Fitting a minibinder to an alpha-L-arabinofuranosidase B-like protein

How do you grip a surface where greasy side chains sit right beside charged ones? That is the problem posed by this site on an alpha-L-arabinofuranosidase B-like protein from Pseudonocardiaceae. It offers an exposed strand edge, leucines, prolines and aromatic rings, interspersed with arginines and aspartates. Covering the nonpolar parts releases water, but covering a charge is costly unless the binder supplies a partner. Everything I say about binding comes from computed structures and computed outcomes, with nothing measured.

Here is the target, possibly one domain of the protein: MAHHGNYPTMSLQSFNHPTKYVRHRDFLGELTDITTDLDKRDATFLSGRGDHNPDVGESVAFRASDWPRFRLRHQDFVIKLHEDHLVIDPDRPPTYLTPESELFLADASFRIVPGLADPSWASFQSVNFPDRYLRHRDFRLYLQPAADDLARADATFRITDGFVPGPPRRDIA

And here is the 66-residue starting binder: MIEINFKRFSEETLEQILEDFKAEHGDFDIDIEDGIYKYDGDDDEEYDTAEDFAFTVLDYAKKIFK

Computed backbone of the complex, before any changes:
């Protein structure tokens, strides 16, 4: 029987600060304890399609559950929450996206790889800067190389069920 | 924001895209003016539908134009 529940959601638990989770606050990526209902919503993400460039391979995006038109993305190697920009230009193979949309989608797409500190966990490699990973530092989120043991631990997360359910799926009539 | 320019899509292809999308996602209103579809709203369900539509169009573009 097909399910007509909610879109699946996820939260990202820190390996080396396991009471803390990736969340957005004031359009920046942060790592915080999750206590209030607002914290739970801000730490809950919908999985989105990643980069459509066929040379990238499989990747994912992290859409804010309360703001699904917004994705986590890197900009100047800082993780931010920005509004999606998906503008199709049929004259631009192989992606058929404008340059601004290509850049946004690449900045907002990550490969899930085995955790750099523990392979049973996960790390999130940038598709357009593949030597860099989502990591926390001083409880803010960055895209940085993970060259030492601390950086590898800071870049390692567990994908858990989201703190809140996603929006309801519509039935197909 | 989502925006789709249908300038390279024949009317027949656009009708096929809309039929395929409706078959998978149900009836809904897609307003295309002067060959352009835009969505710049903030409603969760509307955005999800618009995003799914945009990716459907991208899948067609990859099959048809390359």
């Amino acid at each position: 029987m097909a399910h007509h529940g909610n879109y699946p959601t996820m939260s990202l638990q820190s390996f080396n600060h396991p009471t803390k989770y990736v969340r957005h606050r004031d359009f920046l990526g942060e790592l915080t304890d999750i206590t209030t209902d607002l914290d739970k919503r801000d730490a809950t993400f919908l999985s989105g399609r990643g980069d459509h460039n066929p040379d990238v391979g499989e990747s994912v995006a992290f859409r804010a559950s309360d703001w699904p038109r917004f994705r986590l993305r890197h900009q100047d190697f800082v993780i931010k929450l920005h509004e999606d920009h998906l503008v199709i230009d049929p004259d631009r193979p192989p992606t058929y996206l404008t340059p601004e949309s290509e850049l946004f989608l690449a900045d907002a797409s990550f490969r899930i790889v085995p955790g750099l500190a523990d392979p049973s966990w996960a790390s999130f490699q940038s598709v357009n800067f593949p030597d860099r990973y989502l990591r926390h530092r001083d409880f803010r989120l960055y895209l940085q190389p993970a060259a030492d043991d601390l950086a590898r631990a800071d870049a390692t997360f567990r994908i858990t069920d989201g703190f809140v359910p996603g929006p309801p799926r519509r039935d197909i009539a | 924001m989502i925006e789709i320019n249908f300038k390279r899509f024949s009317e027949e292809t656009l009708e096929q895209i809309l039929e395929d999308f409706k078959a998978e996602h149900g009836d809904f209103d897609i307003d295309i003016e002067d060959g352009i579809y835009k969505y710049d709203g903030d409603d969760d369900e509307e955005y999800d539908t618009a995003e799914d539509f945009a990716f459907t169009v991208l899948d067609y573009a990859k099959k048809i134009f390359k």

The binder's first strand pairs with the target's backbone at Asp84, Leu86 and Ile88. Its second helix lies alongside, running from the target's Pro68, past Arg63 and His52, to Tyr96. Every mutation is in the binder, and each mutant is built on and compared with the best design so far, which I call the incumbent.

1. Here is the call for Ile2→Phe/Asp59→His: predicted binding is sharply down. In the incumbent, Ile2 on the pairing strand only grazes the target's Leu86, and Asp59 on the second helix only grazes its Arg49. The mutant yields no reliable complex, so there are no new contacts to inspect. A bulkier ring or a lost negative charge could be responsible, but we cannot separate them.

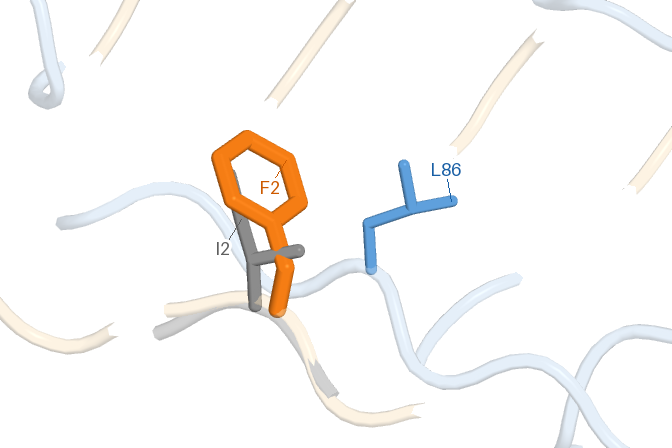
Ile2→Phe beside Leu86, with the old side chain gray, the new one orange and target residues blue, as in all the close-ups. Each close-up shows one of several predicted models, with close polar atoms joined by dashes; only those that persist from model to model count as bonds in the text.

2. Given Ala61→Gly/Phe65→Tyr, the model would expect greatly diminished binding. Both original residues, late in the second helix, rest against the target's Tyr96, and again the mutant cannot be placed with confidence. Glycine removes a methyl group and tends to loosen helices, while tyrosine adds a hydroxyl that needs a partner. Either might unsettle this end of the interface.

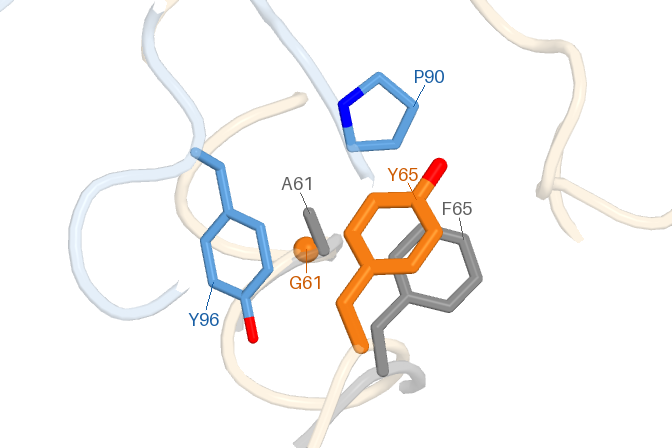
Ala61→Gly/Phe65→Tyr, with the target's Pro90 and Tyr96.

3. Glu3→Leu/Phe55→Asn may render the binder less potent at binding the target than the incumbent. Leu3 keeps the strand's backbone hydrogen bonds and its contact with the target's Val87. In the second helix, Phe55 covers the target's Arg49, His52 and Leu86, whereas Asn55 reaches only His52, though with a hydrogen bond. That may be a poor trade here, but the strand mutation could also contribute.

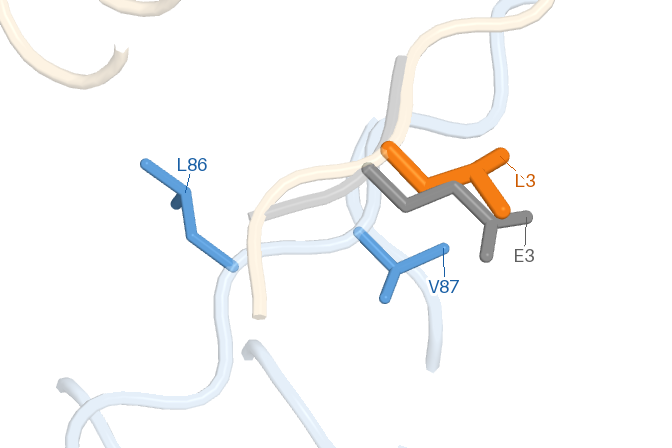
Glu3→Leu, with the target's Leu86 and Val87.

4. By the model's reckoning, the Tyr47→Trp mutant is a weaker binder than the incumbent. Both rings, projecting from the second helix, lie against the target's Arg69 and Asp84, but only tyrosine hydrogen-bonds to Asp84. The likely lesson is that a larger ring does not make up for a lost polar interaction.

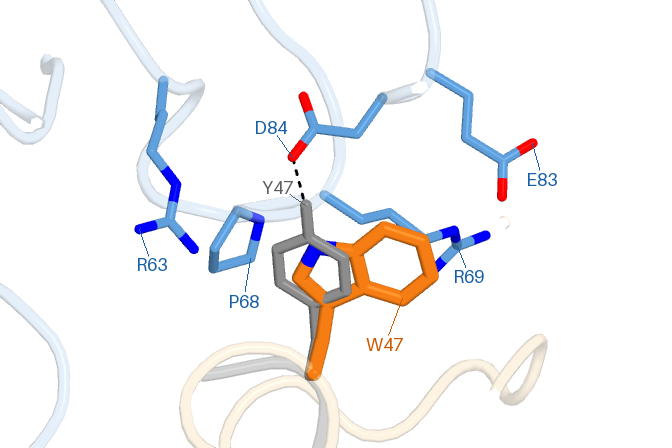
Tyr47→Trp among the target's Arg63, Arg69 and Asp84.

5. For Asp44→Phe, the call is that predicted binding goes up. Near the start of the second helix, aspartate touches just the target's Pro68, while phenylalanine spreads across Tyr7, Leu46, Pro68 and Pro167. Burying this largely nonpolar patch plausibly outweighs the loss of the salt bridge from binder Asp48 to target Arg63. We carry Phe44 forward.

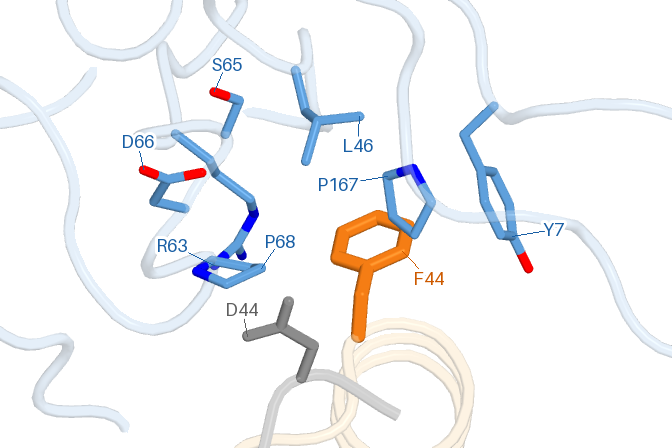
Asp44→Phe, with the target's Tyr7, Leu46, Pro68 and Pro167.

6. With Asp43→Glu/Tyr47→Asp, the model would expect essentially unaltered binding. Loop residue 43 gives up its salt bridge to the target's Arg170. Asp47 loses tyrosine's packing and hydrogen bond and sits near the like-charged target Asp84, but it gains a salt bridge to target Arg63. Gains and losses seem to cancel, so tyrosine is not the only workable choice here. The incumbent stays.

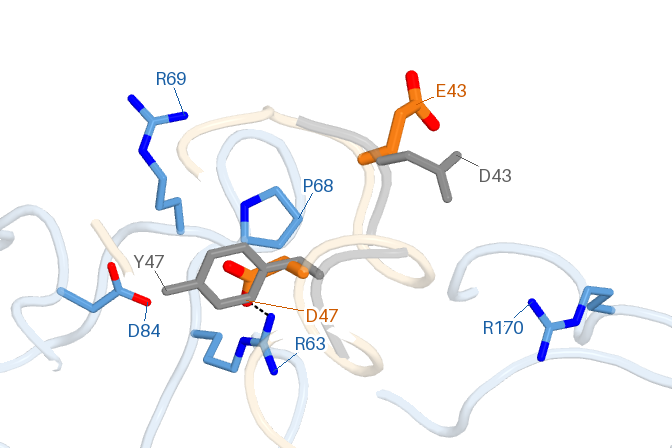
Asp43→Glu/Tyr47→Asp, with the target's Arg63, Asp84 and Arg170.

7. Thr49→Lys/Phe55→Asp may make the binder more potent at binding the target. Binder residue 49, in the second helix, has no lasting target contact before or after. Asp55 trades the ring's packing for a salt bridge to the target's Arg49 and a hydrogen bond to its His52, which binder Glu51 now also hydrogen-bonds. The charge may offer something asparagine could not, although neither mutation is tested alone. Both go forward.

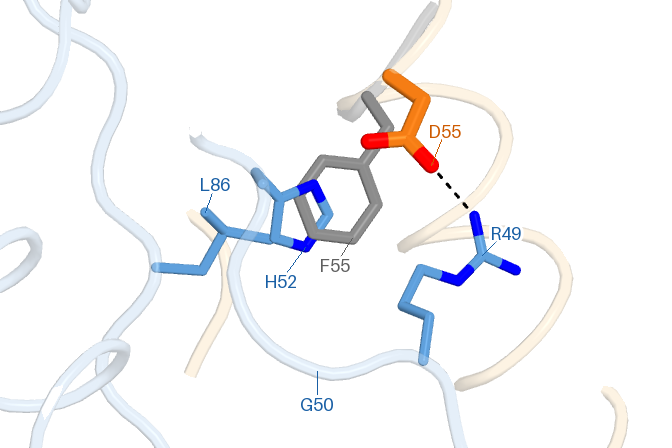
Phe55→Asp, with the target's Arg49, His52 and Leu86.

8. As the model reckons it, the Lys66→Pro mutant binds about as well as the incumbent. This final residue hydrogen-bonds to the target's Tyr96 through its backbone, and proline preserves that bond. The side chain apparently matters little, and we keep lysine.

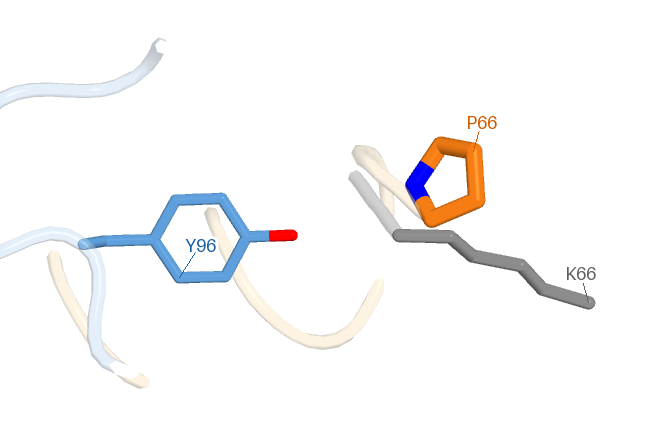
Lys66→Pro beside the target's Tyr96.

9. The call on Lys22→Ile/Thr56→Phe is that predicted binding falls steeply. Neither position, one in each helix, holds on to the target before or after. Elsewhere, binder Glu45 loses target Ile172 and gains a salt bridge to target Arg170, and binder Asp55 settles against target His52. These modest shifts do not explain so large a drop.

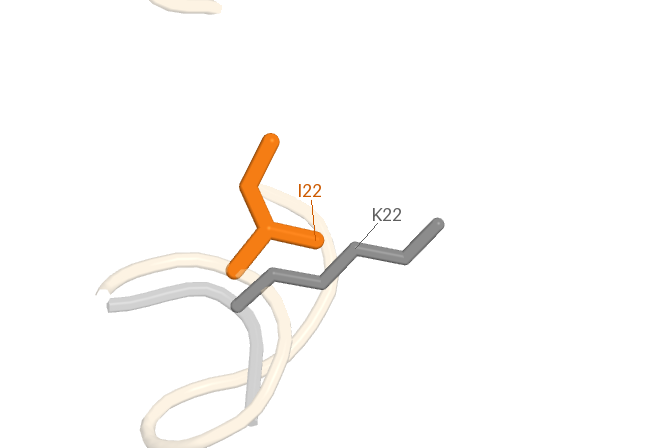
Lys22→Ile, with no target residue near enough to draw.

10. Given Glu3→Lys/Arg8→Met, we should expect, from the model, much diminished binding. Lys3 maintains the strand pairing despite reversing the charge. In the following loop, Met8 touches the target's Pro90 and Tyr96 but cannot reproduce arginine's salt bridge to Asp91. Binder Phe9 and Ala54 also lose their hold on target Pro90 and Leu86, respectively. The missing bridge is a reasonable suspect, as is adding positive charge near an arginine-rich site.

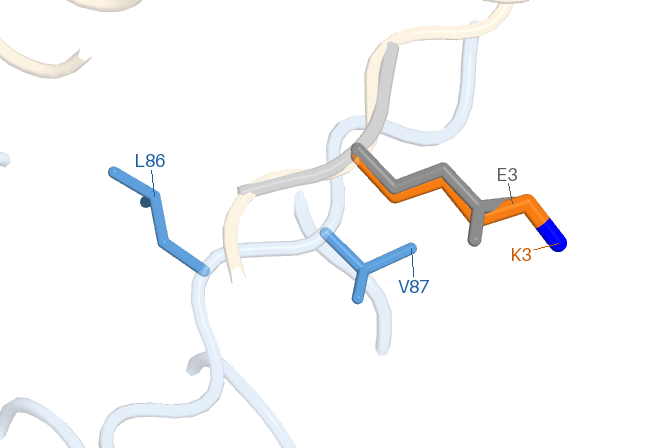
Glu3→Lys, with the target's Leu86 and Val87.

11. Phe44→Ala/Leu58→Lys may leave the binder about as potent at binding the target as the incumbent. Ala44 still touches the target's Tyr7, Pro68 and Pro167, but not Leu46 or Arg63. Leu58, in the second helix, nestles among the target's His52, Ile88, Tyr96 and Leu97, and lysine retains only Ile88. New hydrogen bonds, from binder Met1 to target Glu83 and binder Asp48 to target Tyr7, may compensate. Neither large hydrophobic residue looks indispensable, but the incumbent stands.

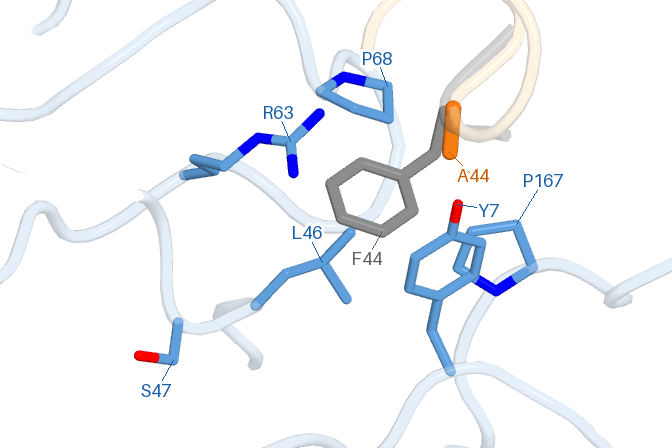
Phe44→Ala, with the target's Tyr7, Leu46, Pro68 and Pro167.

12. By the model's reckoning, the Glu46→Asp/Leu58→Phe mutant is a far weaker binder than the incumbent. Early in the second helix, Asp46 turns a glancing contact with the target's Arg170 into a salt bridge. Phe58, however, leaves the target's His52, Ile88 and Leu97 and lies against Thr95 and Tyr96, while binder Ala54 loses target Leu86. Perhaps a rigid ring fits badly where a flexible lysine can adapt, though Asp46 may share the blame.

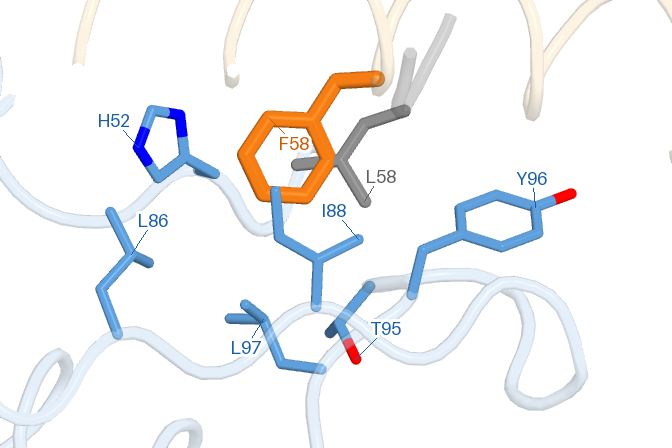
Leu58→Phe, with the target's His52, Ile88, Thr95, Tyr96 and Leu97.

13. Here is the call for Ala50→Val/Asp55→Phe: predicted binding is up. Residue 50, in the second helix, makes no persistent target contact in either form. Phenylalanine returns to 55, exchanging aspartate's polar bonds for packing on the target's His52 and Leu86. Binder Asn5 and Gly41 also gain contacts with target Pro90 and Arg69, respectively. Opposite swaps at 55 have now each accompanied a gain, so the partner mutations or the surrounding sequence probably matter. We keep both mutations.

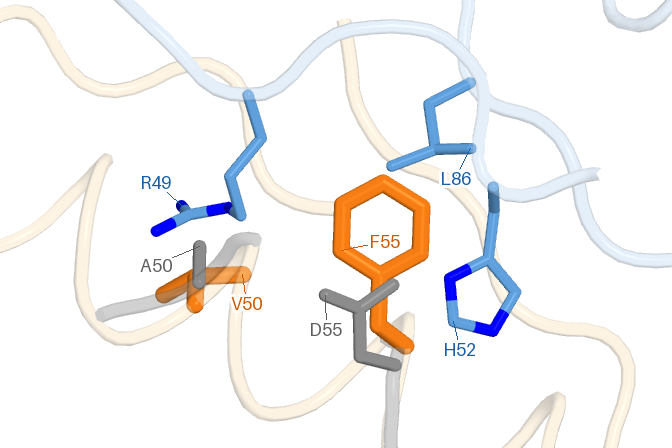
Ala50→Val/Asp55→Phe, with the target's Arg49, His52 and Leu86.

14. For Ile2→Val/Phe65→Met, the model would expect severely diminished binding. Val2 still touches the target's Leu86, and Met65 still touches its Pro90 and Tyr96. The only loss is between binder Glu45 and target Arg169, so the contacts say little about why. A smaller residue on the strand and a missing ring at the helix end might simply fit less snugly.

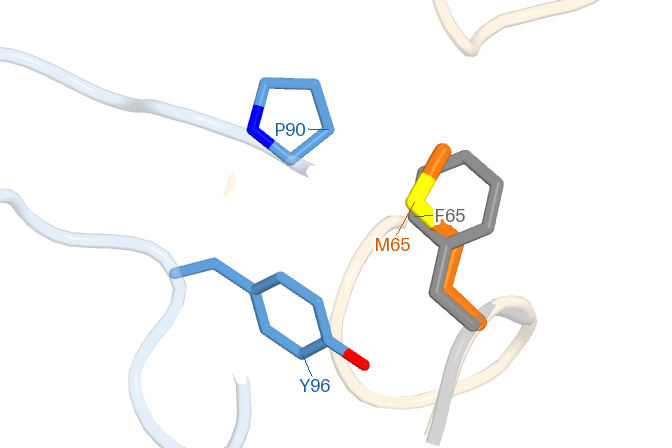
Phe65→Met, with the target's Pro90 and Tyr96.

15. Glu45→Ile/Lys62→Gln may render the binder less potent at binding the target. Early in the second helix, Glu45 makes a salt bridge to the target's Arg170 and hydrogen bonds to that loop's backbone. Isoleucine can only pack, here against target Tyr7 and Arg170. Near the helix's other end, Gln62 keeps lysine's contact with target Tyr96 and adds hydrogen bonds to His52 and the Pro94 backbone. Those additions seem insufficient, especially as binder Asp43 and Lys66 also lose polar links.

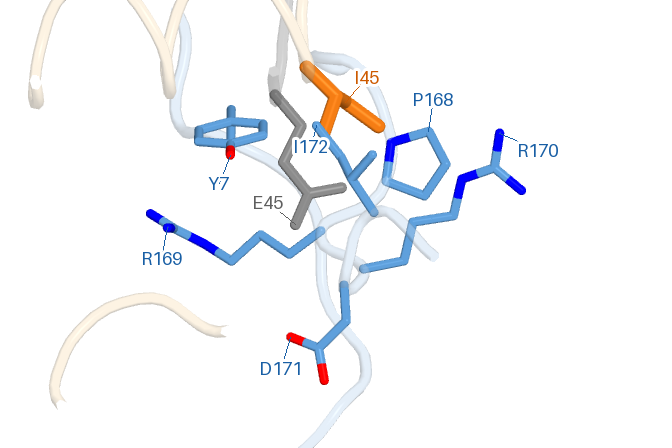
Glu45→Ile, with the target's Tyr7, Arg169, Arg170 and Asp171.

16. In the model's estimation, the Asp40→Lys/Lys62→Asn mutant is a weaker binder than the incumbent. Loop residue 40, previously without a stable contact, gains a salt bridge to the target's Glu83, and Asn62 stays against its Tyr96. But binder Gly41 loses its backbone bond to target Arg69, and binder Glu45 loosens from target Arg169 and Asp171. The new bridge may come at its neighbors' expense, or lysine may simply suit 62 better.

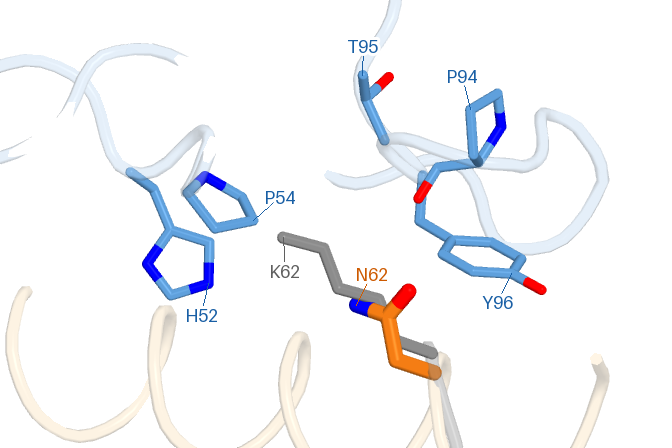
Lys62→Asn, with the target's His52, Pro94 and Tyr96.

17. The call for Leu14→Ile/Thr56→Phe is that predicted binding rises. Neither helical position engages the target before or after. Nearby, binder Ala54 gains target Ile88 and binder Phe55 gains target Leu105, while binder Leu58 loses target Tyr96. This suggests an indirect reseating of the helix. Phe56 also appeared in the much weaker ninth mutant, so its value may depend on its partner and background. Both mutations are retained.

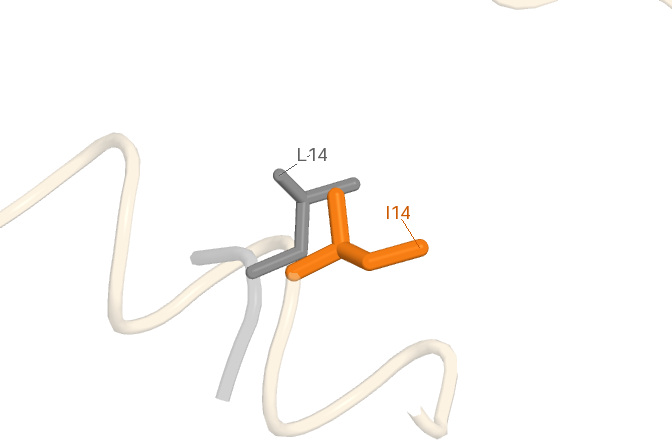
Leu14→Ile, with no target residue near enough to draw.

That last mutant is the best overall, with a confidently modelled interface and predicted binding far better than at the start. It carries Leu14→Ile/Asp44→Phe/Thr49→Lys/Ala50→Val/Thr56→Phe, and of these positions only 44 contacts the target directly.

Here is its sequence: MIEINFKRFSEETIEQILEDFKAEHGDFDIDIEDGIYKYDGDDFEEYDKVEDFAFFVLDYAKKIFK

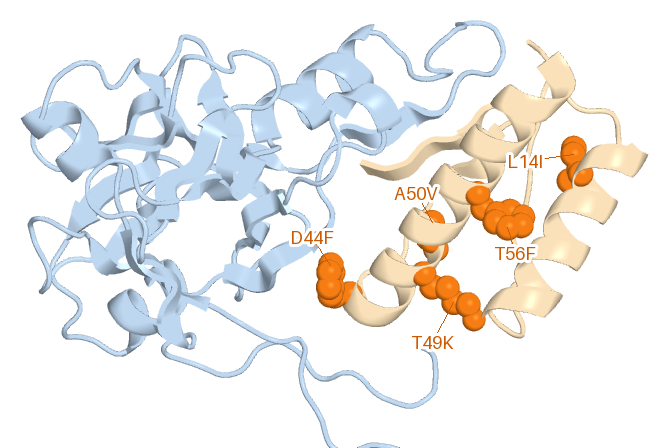
The final complex, with the target pale blue, the binder pale orange and side chains that differ from the start as orange spheres.

So what does this target want? The predictions favor a strand, binder residues 1 to 5, paired with the target's backbone from Asp84 to Ile88, followed by Arg8 reaching target Asp91. Along the second helix, they favor nonpolar side chains. Phe44 covers the target's Tyr7, Leu46, Pro68 and Pro167 and is the only gain traced to a single mutation. Ala54, Phe55 and Leu58 cover the region around target His52, Leu86 and Ile88, though aspartate can also serve at 55. Ala61, Lys62 and Phe65 rest on target Tyr96.

Among these, the predictions favor well-placed polar partners: binder Glu45 by the target's Arg170 loop, Tyr47 hydrogen-bonding to target Asp84, and Asp48, Glu51 and Asp52 facing the target's Arg49, with Glu51 also reaching Arg63 and Arg71.

They disfavor tryptophan at binder position 47 and, less certainly because the mutations came in pairs, phenylalanine at 58 and the replacements tried for Ile2, Glu3, Arg8, Glu45, Lys62 and Phe65. An extra salt bridge is no guarantee of better predicted binding, and residues that never touch the target still deserve attention.